Side-chain substitutions in a nanobody against RlpA

The target is the probable endolytic peptidoglycan transglycosylase RlpA, from bacteria.

Target sequence: MRLLKFVCFSSVLGLLYACSPKVSQQGKASYYADKFDGRKTASGEIFRNHKLTAAHKTLPFGTKVKVTNLNNGKTVKVRVNDRGPFVAGRIIDLSKKAAKKIDIDKEGVAKVKITYKK

Starting nanobody, numbered sequentially along the chain, as is the target: DVQLVESGGGLVQPGGSLRLSCAASGFTSSIYVMGWFRQAPGKEREFIGAILRSSGTTFYAVSVKGRFTISRDNSKNTLYLQMNSLRPEDTAVYYCAAVPDGYPGGGHYEWYWGQGTLVTVSS

The predicted pose of the binder on its target:
């Protein structure tokens, strides 16, 4: 099966406009408990409840990820600064602020789609 | 008192291979996940890969996929990193890291870290 890739690159001619391919992944999300505020993440950065950050198993630290709550359609953008979750079916753990923005903090564990550029 | 002790670092030529080991001790419960990170001078810490203790499932960073293999020996609480096709950009201090049981359900993982072992890839 041929992988569909497109690169959109716009220039003065419009023919060189490049878009990095976006990748999406579906799974479950949860969020950090308040007690982890101030602890070091796997990247060495200090975790803060009020920052828009997330944990992912393998994405490079610094990767920007759009998270969509599939129950309500709400989205939030987060930056990967930590590793995990290492739980089957769970693909991302969010800071408390990020979880609140898409109502995951009341659900505990919610079905999401994440989208990011390669 | 939790300890992670890396060994097997050293000088190797480009294209060569090296095997790192990490012995874990002092955990009062089963280790949930173990992993390898590296840090080159002047760079941020980079995730290499991890293995779930119970299932043996592995995860790798794209930068090392196909060249590095993580394995473990649960009877000895030992983690291994087989590094093949080494390149000068693989030069770094390699750290073993582990997360004990108690955090499987979500949120932040508290990583315990080894002291590191130096790998130098140079002709």
């Amino acid at each position: 099966m041929r992988l569909l890739k497109f690169v959109c690159f716009s220039s003065v001619l419009g023919l060189l406009y490049a878009c990095s391919p976006k990748v999406s992944q579906q799974g479950k999300a949860s969020y950090y408990a308040d007690k982890f505020d101030g602890r070091k993440t796997a990247s060495g950065e200090i975790f803060r409840n009020h920052k828009l950050t997330a944990a992912h198993k393998t994405l490079p630290f610094g990767t920007k990820v759009k998270v969509t709550n599939l129950n309500n359609g709400k989205t939030v953008k987060v930056r990967v600064n930590d590793r995990g979750p290492f739980v089957a079916g769970r693909i991302i753990d969010l800071s408390k602020k990020a979880a609140k923005k898409i109502d995951i903090d009341k659900e505990g564990v919610a079905k999401v789609k994440i989208t990011y550029k390669k | 008192d939790v300890q992670l002790v890396e060994s097997g670092g050293g000088l190797v030529q480009p294209g060569g291979s090296l095997r790192l080991s990490c012995a874990a001790s002092g955990f009062t419960s089963s280790i949930y996940v173990m992993g390898w990170f590296r840090q080159a001078p002047g760079k941020e810490r980079e995730f290499i890969g991890a293995i779930l203790r119970s299932s043996g499932t592995t995860f790798y960073a794209v930068s090392v996929k196909g060249r590095f293999t993580i394995s473990r020996d649960n009877s000895k609480n030992t983690l291994y990193l087989q590094m093949n096709s080494l390149r000068p950009e693989d030069t770094a201090v390699y750290y073993c890291a582990a997360v004990p049981d108690g955090y499987p359900g979500g949120g932040h993982y508290e990583w315990y870290w080894g002291q590191g072992t130096l790998v130098t890839v140079s002709s």

Nothing here has been measured, and every structure and every effect on binding is a computed prediction.

1. How does Gly107Leu/His108Val affect the binder's recognition of RlpA? In the starting parent's CDR3 loop, the Gly107 backbone hydrogen-bonds to target Asp93, and His108 rests against target Tyr32, Phe36 and Arg39. Predicted recognition suffers, and the parent stays. Leu107 only grazes target Tyr31, Phe36, Arg90 and Asp93, without the hydrogen bond, while Val108 just reaches target Arg83. Branched side chains may keep the loop from settling, though neither substitution can be blamed alone.

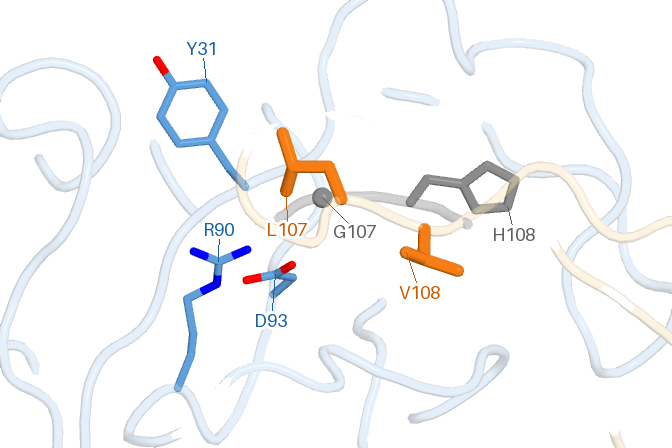
Gly107Leu/His108Val near target Tyr31, Arg90 and Asp93, with the old binder laid onto the new pose, old side chains in gray, new ones in orange and target residues in blue. Dashes in these pictures mark polar contacts in a single prediction; only those that persist from model to model count as bonds in the text.

2. Would swapping the parent for the Trp111Met variant give a better binder? Trp111, in CDR3, lies against target Ala42, Arg83 and Phe86. No, the prediction is a large setback, so the parent is kept. The variant cannot be placed reliably on the target, leaving no new contacts to examine. A thin, flexible methionine probably cannot replace a broad, rigid ring that spans these residues.

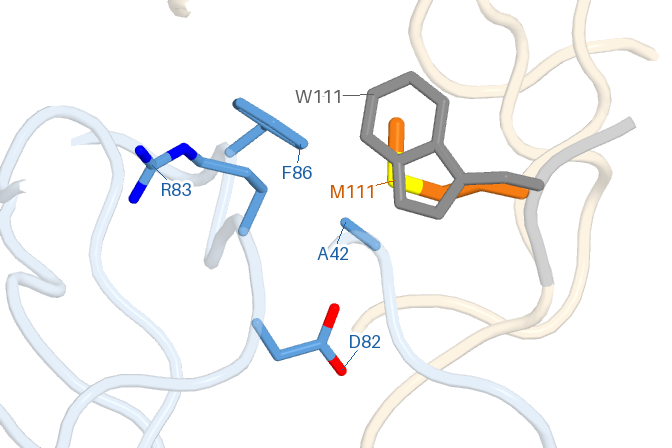
Trp111Met with target Ala42, Asp82, Arg83 and Phe86.

3. What is the net effect on binding of His108Gly? This removes the CDR3 side chain that meets target Tyr32, Phe36 and Arg39. A net gain is predicted, and the variant becomes the parent. Gly108 only brushes target Tyr32 and Phe36, but its neighbour Gly107 gains a backbone-to-backbone hydrogen bond with target Tyr31. Glycine's small size and freedom to bend may let the loop fit more closely, outweighing the lost histidine contacts.

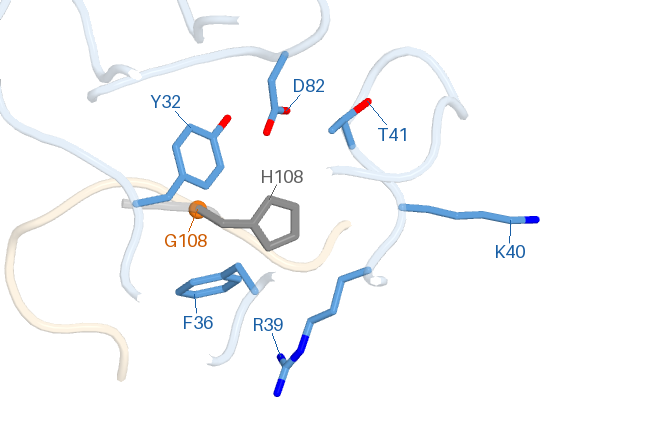
His108Gly with target Tyr32, Phe36, Arg39, Lys40, Thr41 and Asp82.

4. What does Gly106Ile/Gly108Ile/Tyr109Trp do to recognition? In CDR3, Gly106 skims target Ser30, Tyr31, Arg90 and Asp93, and Gly108 skims target Tyr32 and Phe36. Tyr109 sits against target Pro85 and Phe86 and hydrogen-bonds to the latter's backbone. Modelled recognition suffers badly, and the parent stands. Ile106 meets target Ser30, Ile108 meets target Tyr32, Phe36 and Phe47, and Trp109 covers target Gly84 to Phe86. The hydrogen bonds from binder position 109 to target Phe86 and from Gly107 to target Tyr31 disappear, suggesting that the added bulk is a poor exchange for them.

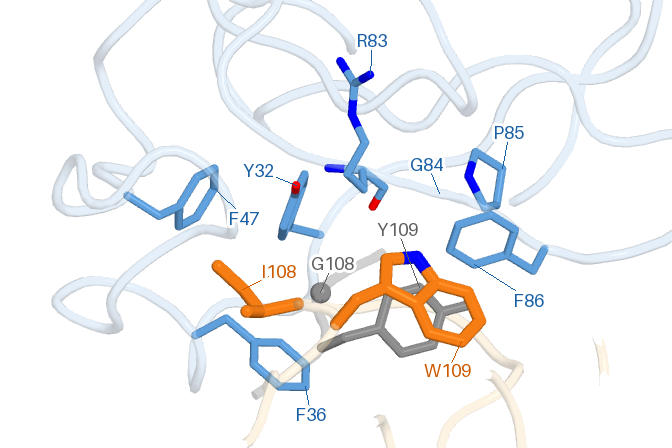
Gly108Ile/Tyr109Trp with target Tyr32, Phe36, Phe47 and Arg83 to Phe86.

5. Would Leu52Asn/Tyr103Asn improve on the parent? Leu52, in CDR2, leans on target Phe86, and Tyr103, in CDR3, on target Phe36. Yes, an improvement is predicted, and both substitutions are carried forward. Asn52 hydrogen-bonds to the backbone of target Phe86, while Asn103 keeps the Phe36 contact. Binder Tyr32 gains contact with target Val87, and binder Phe47 and Ala50 with Phe86. Binder Phe37 leaves target Phe61, and Tyr109 loses its bond to the Phe86 backbone. A closer fit around Phe86 may explain the gain, but each substitution's share is unknown.

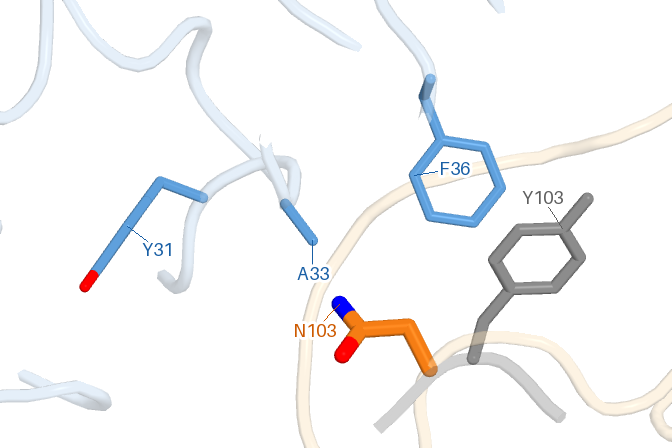
Tyr103Asn with target Tyr31, Ala33 and Phe36, the old binder superposed on the new pose.

6. How does binding change overall with Val33Gly/Gly105Ile? Val33, in CDR1, contacts target Phe86, and the backbone of Gly105, in CDR3, hydrogen-bonds to target Arg90. The computed result is a large net loss, leaving the parent in place. Gly33 makes no lasting contact, and Ile105 only grazes target Ser30, Arg90 and Val109. Binder Gly102 also loses its backbone hydrogen bond to target Lys35. Uncovering Phe86 and disturbing CDR3 could both contribute.

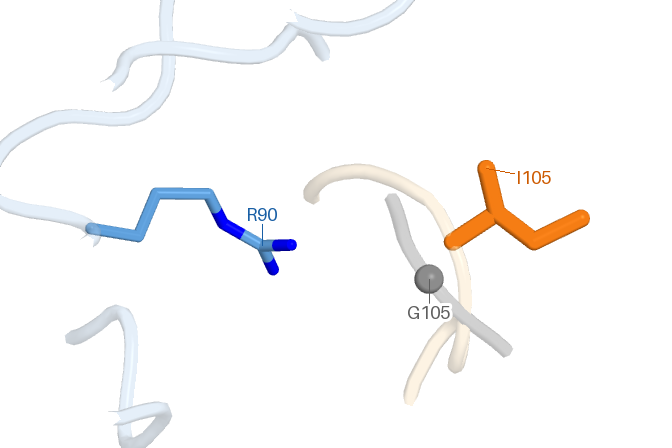
Gly105Ile with target Arg90.

7. How well is the target recognised after Tyr109Phe? In this parent, Tyr109 nestles against target Tyr32, Ala55, Gly84 and Phe86 and hydrogen-bonds to target Asp93. Recognition is predicted to suffer severely, so the tyrosine stays. Phe109 loses those contacts and only lightly touches target Phe36 and Lys40. Since the substitution removes just a hydroxyl, that group probably anchors the ring in its site through hydrogen bonding.

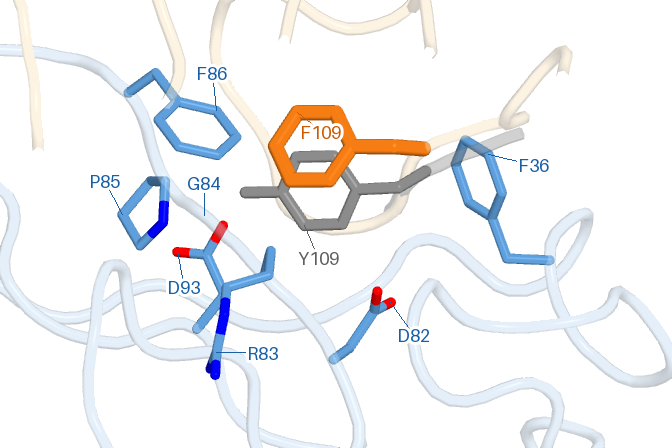
Tyr109Phe with target Phe36, Asp82 to Phe86 and Asp93.

8. Would trading the parent for Glu110Thr help against RlpA? Glu110, in CDR3, lies along target Arg39 and forms a salt bridge with it. No, it is predicted to be a lateral change, and the parent is retained. Thr110 hydrogen-bonds to the same arginine. A neutral partner seems to serve about as well, which suggests that the negative charge is dispensable.

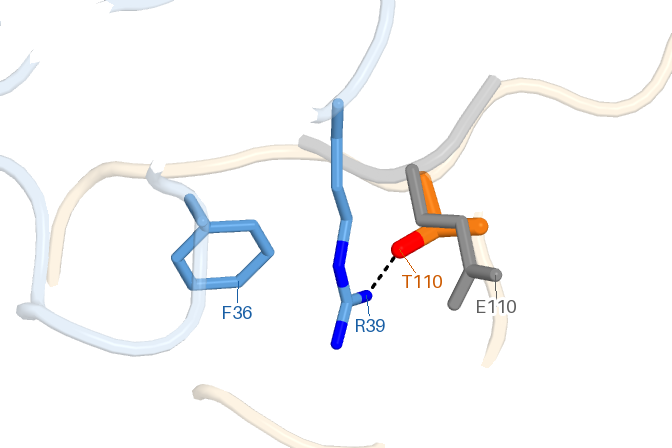
Glu110Thr with target Phe36 and Arg39.

9. What is the net effect of Phe59Ile/Gly102Ile/Tyr109Ile? Phe59, in CDR2, contacts target Lys57, Phe86 and Val87, and the Gly102 backbone bonds to target Lys35. Tyr109 sits among target Tyr32, Ala55, Gly84 and Phe86, bonded to Asp93. A large net loss in binding is expected, and the parent is unchanged. Ile59 keeps Lys57 and Phe86, Ile102 keeps its bond and adds target Phe36, but Ile109 retains only Phe86, which binder Phe47 leaves. New backbone bonds from Gly107 to target Ser30 and Gly108 to target Asp93 do not compensate. Given trial 7, losing the tyrosine is a plausible cause, though it is not isolated here.

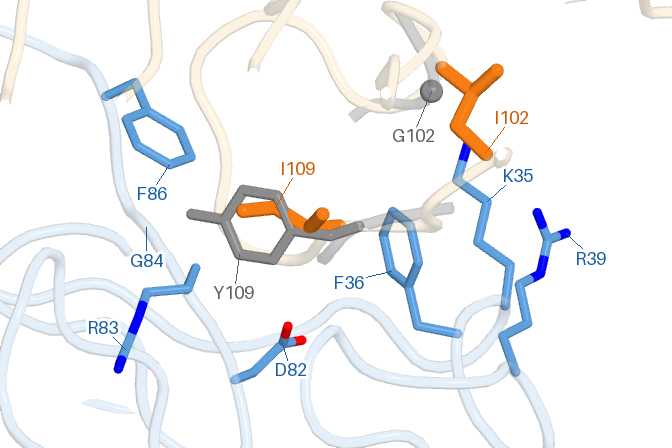
Gly102Ile/Tyr109Ile with target Lys35, Phe36, Arg39, Asp82 to Gly84 and Phe86.

10. What effect does Val33Phe have on recognition? The binder's Val33 presents a small hydrophobic side chain to target Phe86. Recognition suffers in the prediction, and valine is kept. Phe33 still contacts Phe86, but binder Phe59 loses touch with target Val87. The larger ring may crowd the binder residues gathered around Phe86.

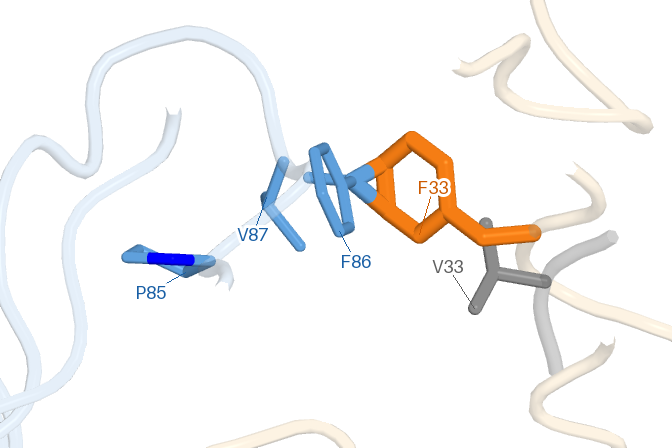
Val33Phe with target Pro85, Phe86 and Val87.

11. Would Phe59Leu/Gly107Ala make a better binder than the parent? Phe59 rests on target Lys57, Phe86 and Val87, while Gly107 shares a backbone hydrogen bond with target Tyr31. No, the modelled change is a sideways step, and the parent stays. Leu59 contacts target Lys57, Thr58 and Phe86, and Ala107 fits against target Tyr31 and Asp93, its backbone now bonding to that of target Ala33. Binder Tyr32 leaves target Val87, and binder Phe47 leaves Phe86. The gains and losses appear to cancel.

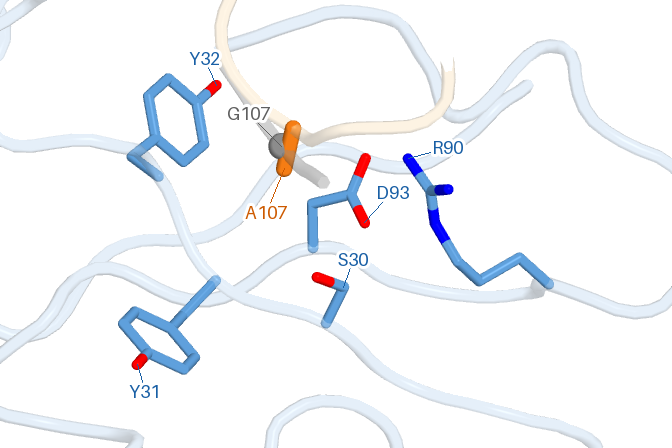
Gly107Ala with target Ser30, Tyr31, Tyr32, Arg90 and Asp93.

12. What happens to binding, on balance, with Asn52Leu/Asn103Tyr/Gly107Ala? Asn52 bonds to the backbone of target Phe86, Asn103 contacts target Phe36, and Gly107 bonds to the backbone of target Tyr31. A large net loss is predicted, so none is carried forward. Leu52 meets Phe86 without the hydrogen bond, Tyr103 meets Phe36, and Ala107 lies against target Tyr31, Tyr32 and Asp93 with no backbone bond. Binder Phe37 and Phe47 gain target Phe61, and Tyr109 gains target Pro85, but the Phe86 and Val87 contacts added in trial 5 vanish. Reversing that trial probably accounts for some of the loss, and alanine may fit less well in this setting.

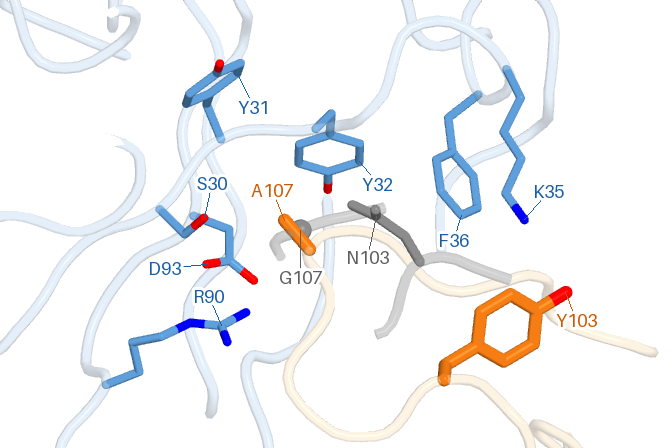
Asn103Tyr/Gly107Ala with target Ser30 to Tyr32, Lys35, Phe36, Arg90 and Asp93.

13. How does recognition respond to Asn52Ile/Gly102Pro/Glu110Ile? Asn52 hydrogen-bonds to the backbone of target Phe86, the Gly102 backbone bonds to target Lys35, and Glu110 pairs its charge with target Arg39. Predicted recognition improves, and this variant becomes the parent. Ile52 rests on Phe86 and Ile110 on Arg39, while Pro102 has no persistent contact. Binder Phe37 and Phe47 gain target Phe61, and Tyr109 gains target Pro85. In exchange, binder Tyr32 and Phe59 leave target Val87, and binder Phe47 leaves Phe86. Hydrophobic contact and a loop stiffened by proline may outweigh the lost polar bonds, but the contributions cannot be separated.

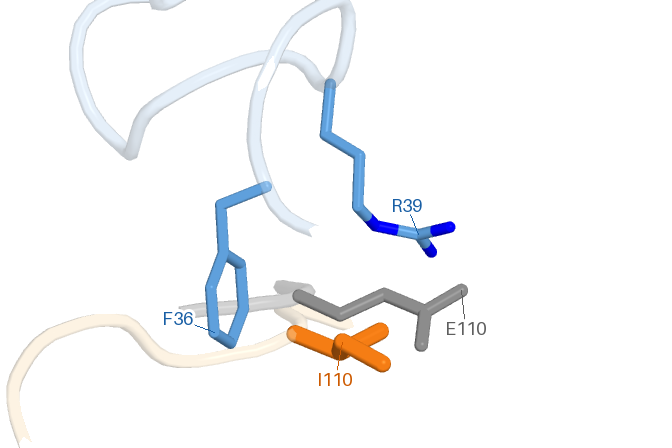
Glu110Ile with target Phe36 and Arg39.

14. Would replacing the parent with Ile52Tyr/Trp111Gln be an improvement? Ile52 touches target Phe86, and Trp111 spans target Ala42, Arg83 and Phe86. No, it is a large computed setback, and the parent remains. Tyr52 contacts Phe86 and bonds to its backbone, but Gln111 merely brushes target Arg39. The binder shifts, bringing its Val99 to Phe86 and its Tyr109 to target Phe36. Binder Phe47 leaves target Phe61, and the bonds from Gly107 to target Tyr31 and Tyr109 to target Phe86 break. Trial 2 makes the missing tryptophan the likelier cause.

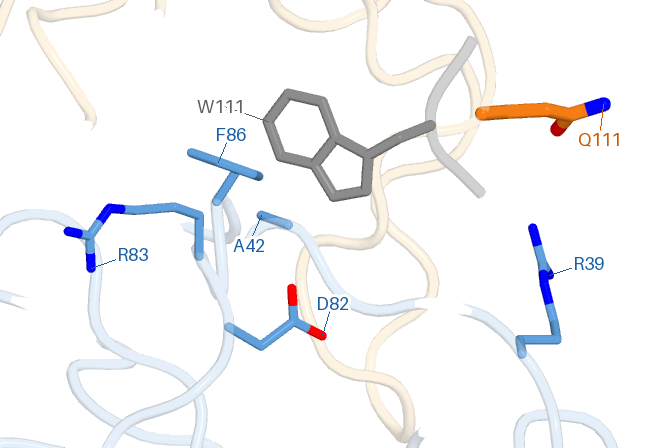
Trp111Gln with target Arg39, Ala42, Asp82, Arg83 and Phe86.

15. What is the net result of altering the parent by Asn103Thr/Ile110Tyr? In CDR3, Asn103 lies against target Phe36 and Ile110 against target Arg39. Modelled binding shows a large net loss, so the parent is kept. Thr103 only skims target Lys35, while Tyr110 contacts both Phe36 and Arg39. Hydrogen bonds appear from the Gly105 backbone to target Ser30 and from Trp111 to target Asp82, and binder Phe47 leaves target Phe61. These mixed changes do not explain so large a drop.

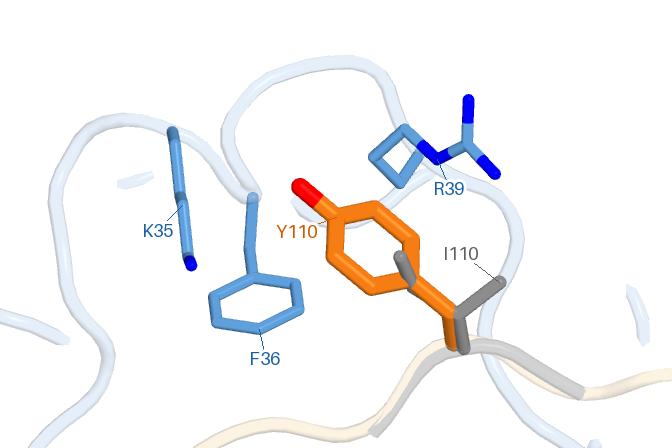
Ile110Tyr with target Lys35, Phe36 and Arg39.

16. What does Phe59His/Gly106Phe/Gly108Asp mean for recognition? Phe59 contacts target Lys57 and Phe86, the Gly106 backbone bonds to target Arg90, and Gly108 grazes target Tyr32, Phe36 and Asp93. Recognition is expected to suffer greatly, and the parent stands. No dependable bound arrangement emerges, so any explanation is tentative. Replacing the glycines may obstruct the loop, and Asp108 could be repelled by target Asp93.

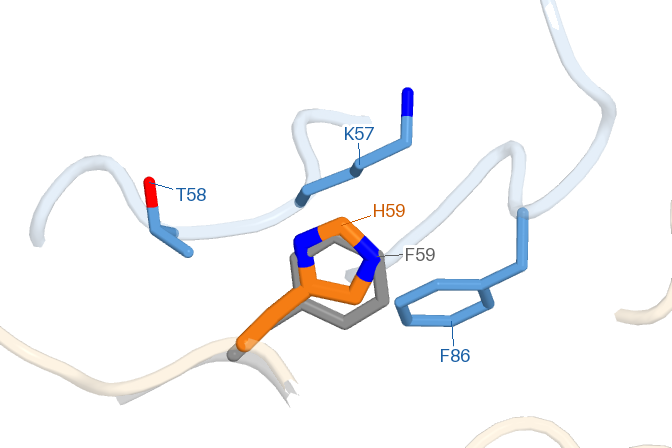
Phe59His with target Lys57, Thr58 and Phe86.

17. Would the Phe59Asn/Trp111Glu variant do better than the parent? Both binder rings touch target Phe86, with Phe59 also reaching target Lys57 and Trp111 reaching target Ala42 and Arg83. No, a large setback is predicted, and the parent is retained. The variant's position on the target is too uncertain to assign contacts. Although glutamate could in principle pair with Arg83, this patch seems to need broad nonpolar cover, consistent with the other replacements of Trp111.

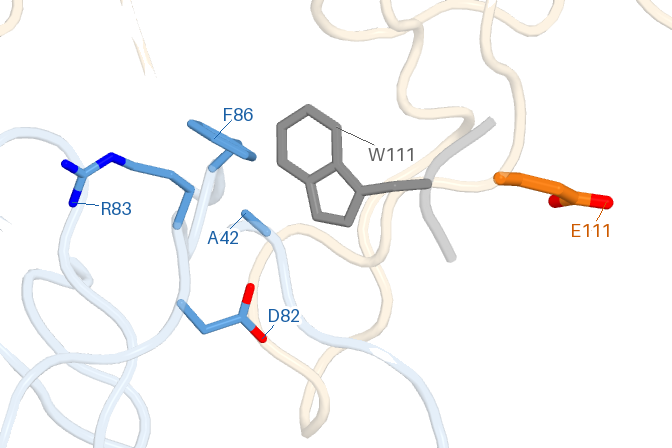
Trp111Glu with target Ala42, Asp82, Arg83 and Phe86.

The best design of the series is the variant from trial 13, which differs from the start by Leu52Ile/Gly102Pro/Tyr103Asn/His108Gly/Glu110Ile. It ranks far above the start in predicted binding, and its interface is modelled with confidence.

Its sequence: DVQLVESGGGLVQPGGSLRLSCAASGFTSSIYVMGWFRQAPGKEREFIGAIIRSSGTTFYAVSVKGRFTISRDNSKNTLYLQMNSLRPEDTAVYYCAAVPDPNPGGGGYIWYWGQGTLVTVSS

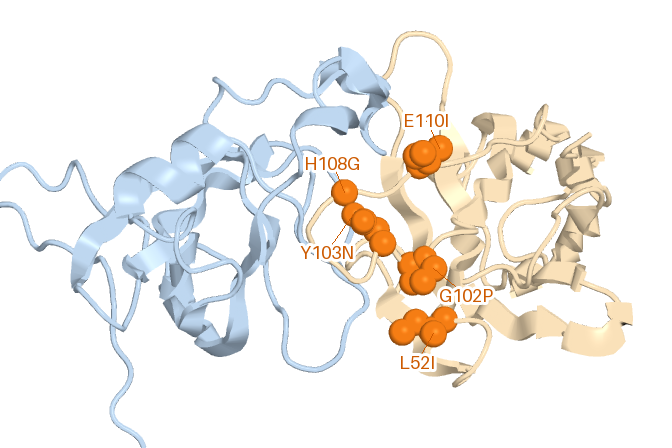
The whole final complex, with the target in pale blue, the binder in pale orange and side chains that differ from the start as orange spheres.

The predictions favor a binder that surrounds target Phe86 with aromatic and hydrophobic side chains, here the binder's Tyr32, Val33, Ile52, Phe59, Tyr109 and Trp111. The clearest requirements are tryptophan at 111, spanning target Ala42, Arg83 and Phe86, and tyrosine at 109, which in the final design hydrogen-bonds to the Phe86 backbone. Valine suits position 33 better than phenylalanine. The binder's framework residues Phe37, Phe47 and Trp113 together extend the contact over target Ala42, Thr58, Phe61 and Arg83.

They also favor a glycine-rich CDR3 stretch that binds through its backbone, with Gly106 bonding to target Arg90, Gly107 bonding to target Tyr31, and glycine preferred to histidine at 108. There is more latitude at binder position 110, where glutamate, threonine and isoleucine can each face target Arg39, and at 52, where asparagine and isoleucine both appear in improved variants. Pro102 and Asn103 are supported only in combination with other substitutions.

The predictions argue against replacing Trp111 or Tyr109, even conservatively, and against bulky side chains at binder positions 105 to 108, although these were introduced only in combinations. Extra contacts are not enough by themselves, since several variants gain hydrogen bonds and are still predicted to bind far less well.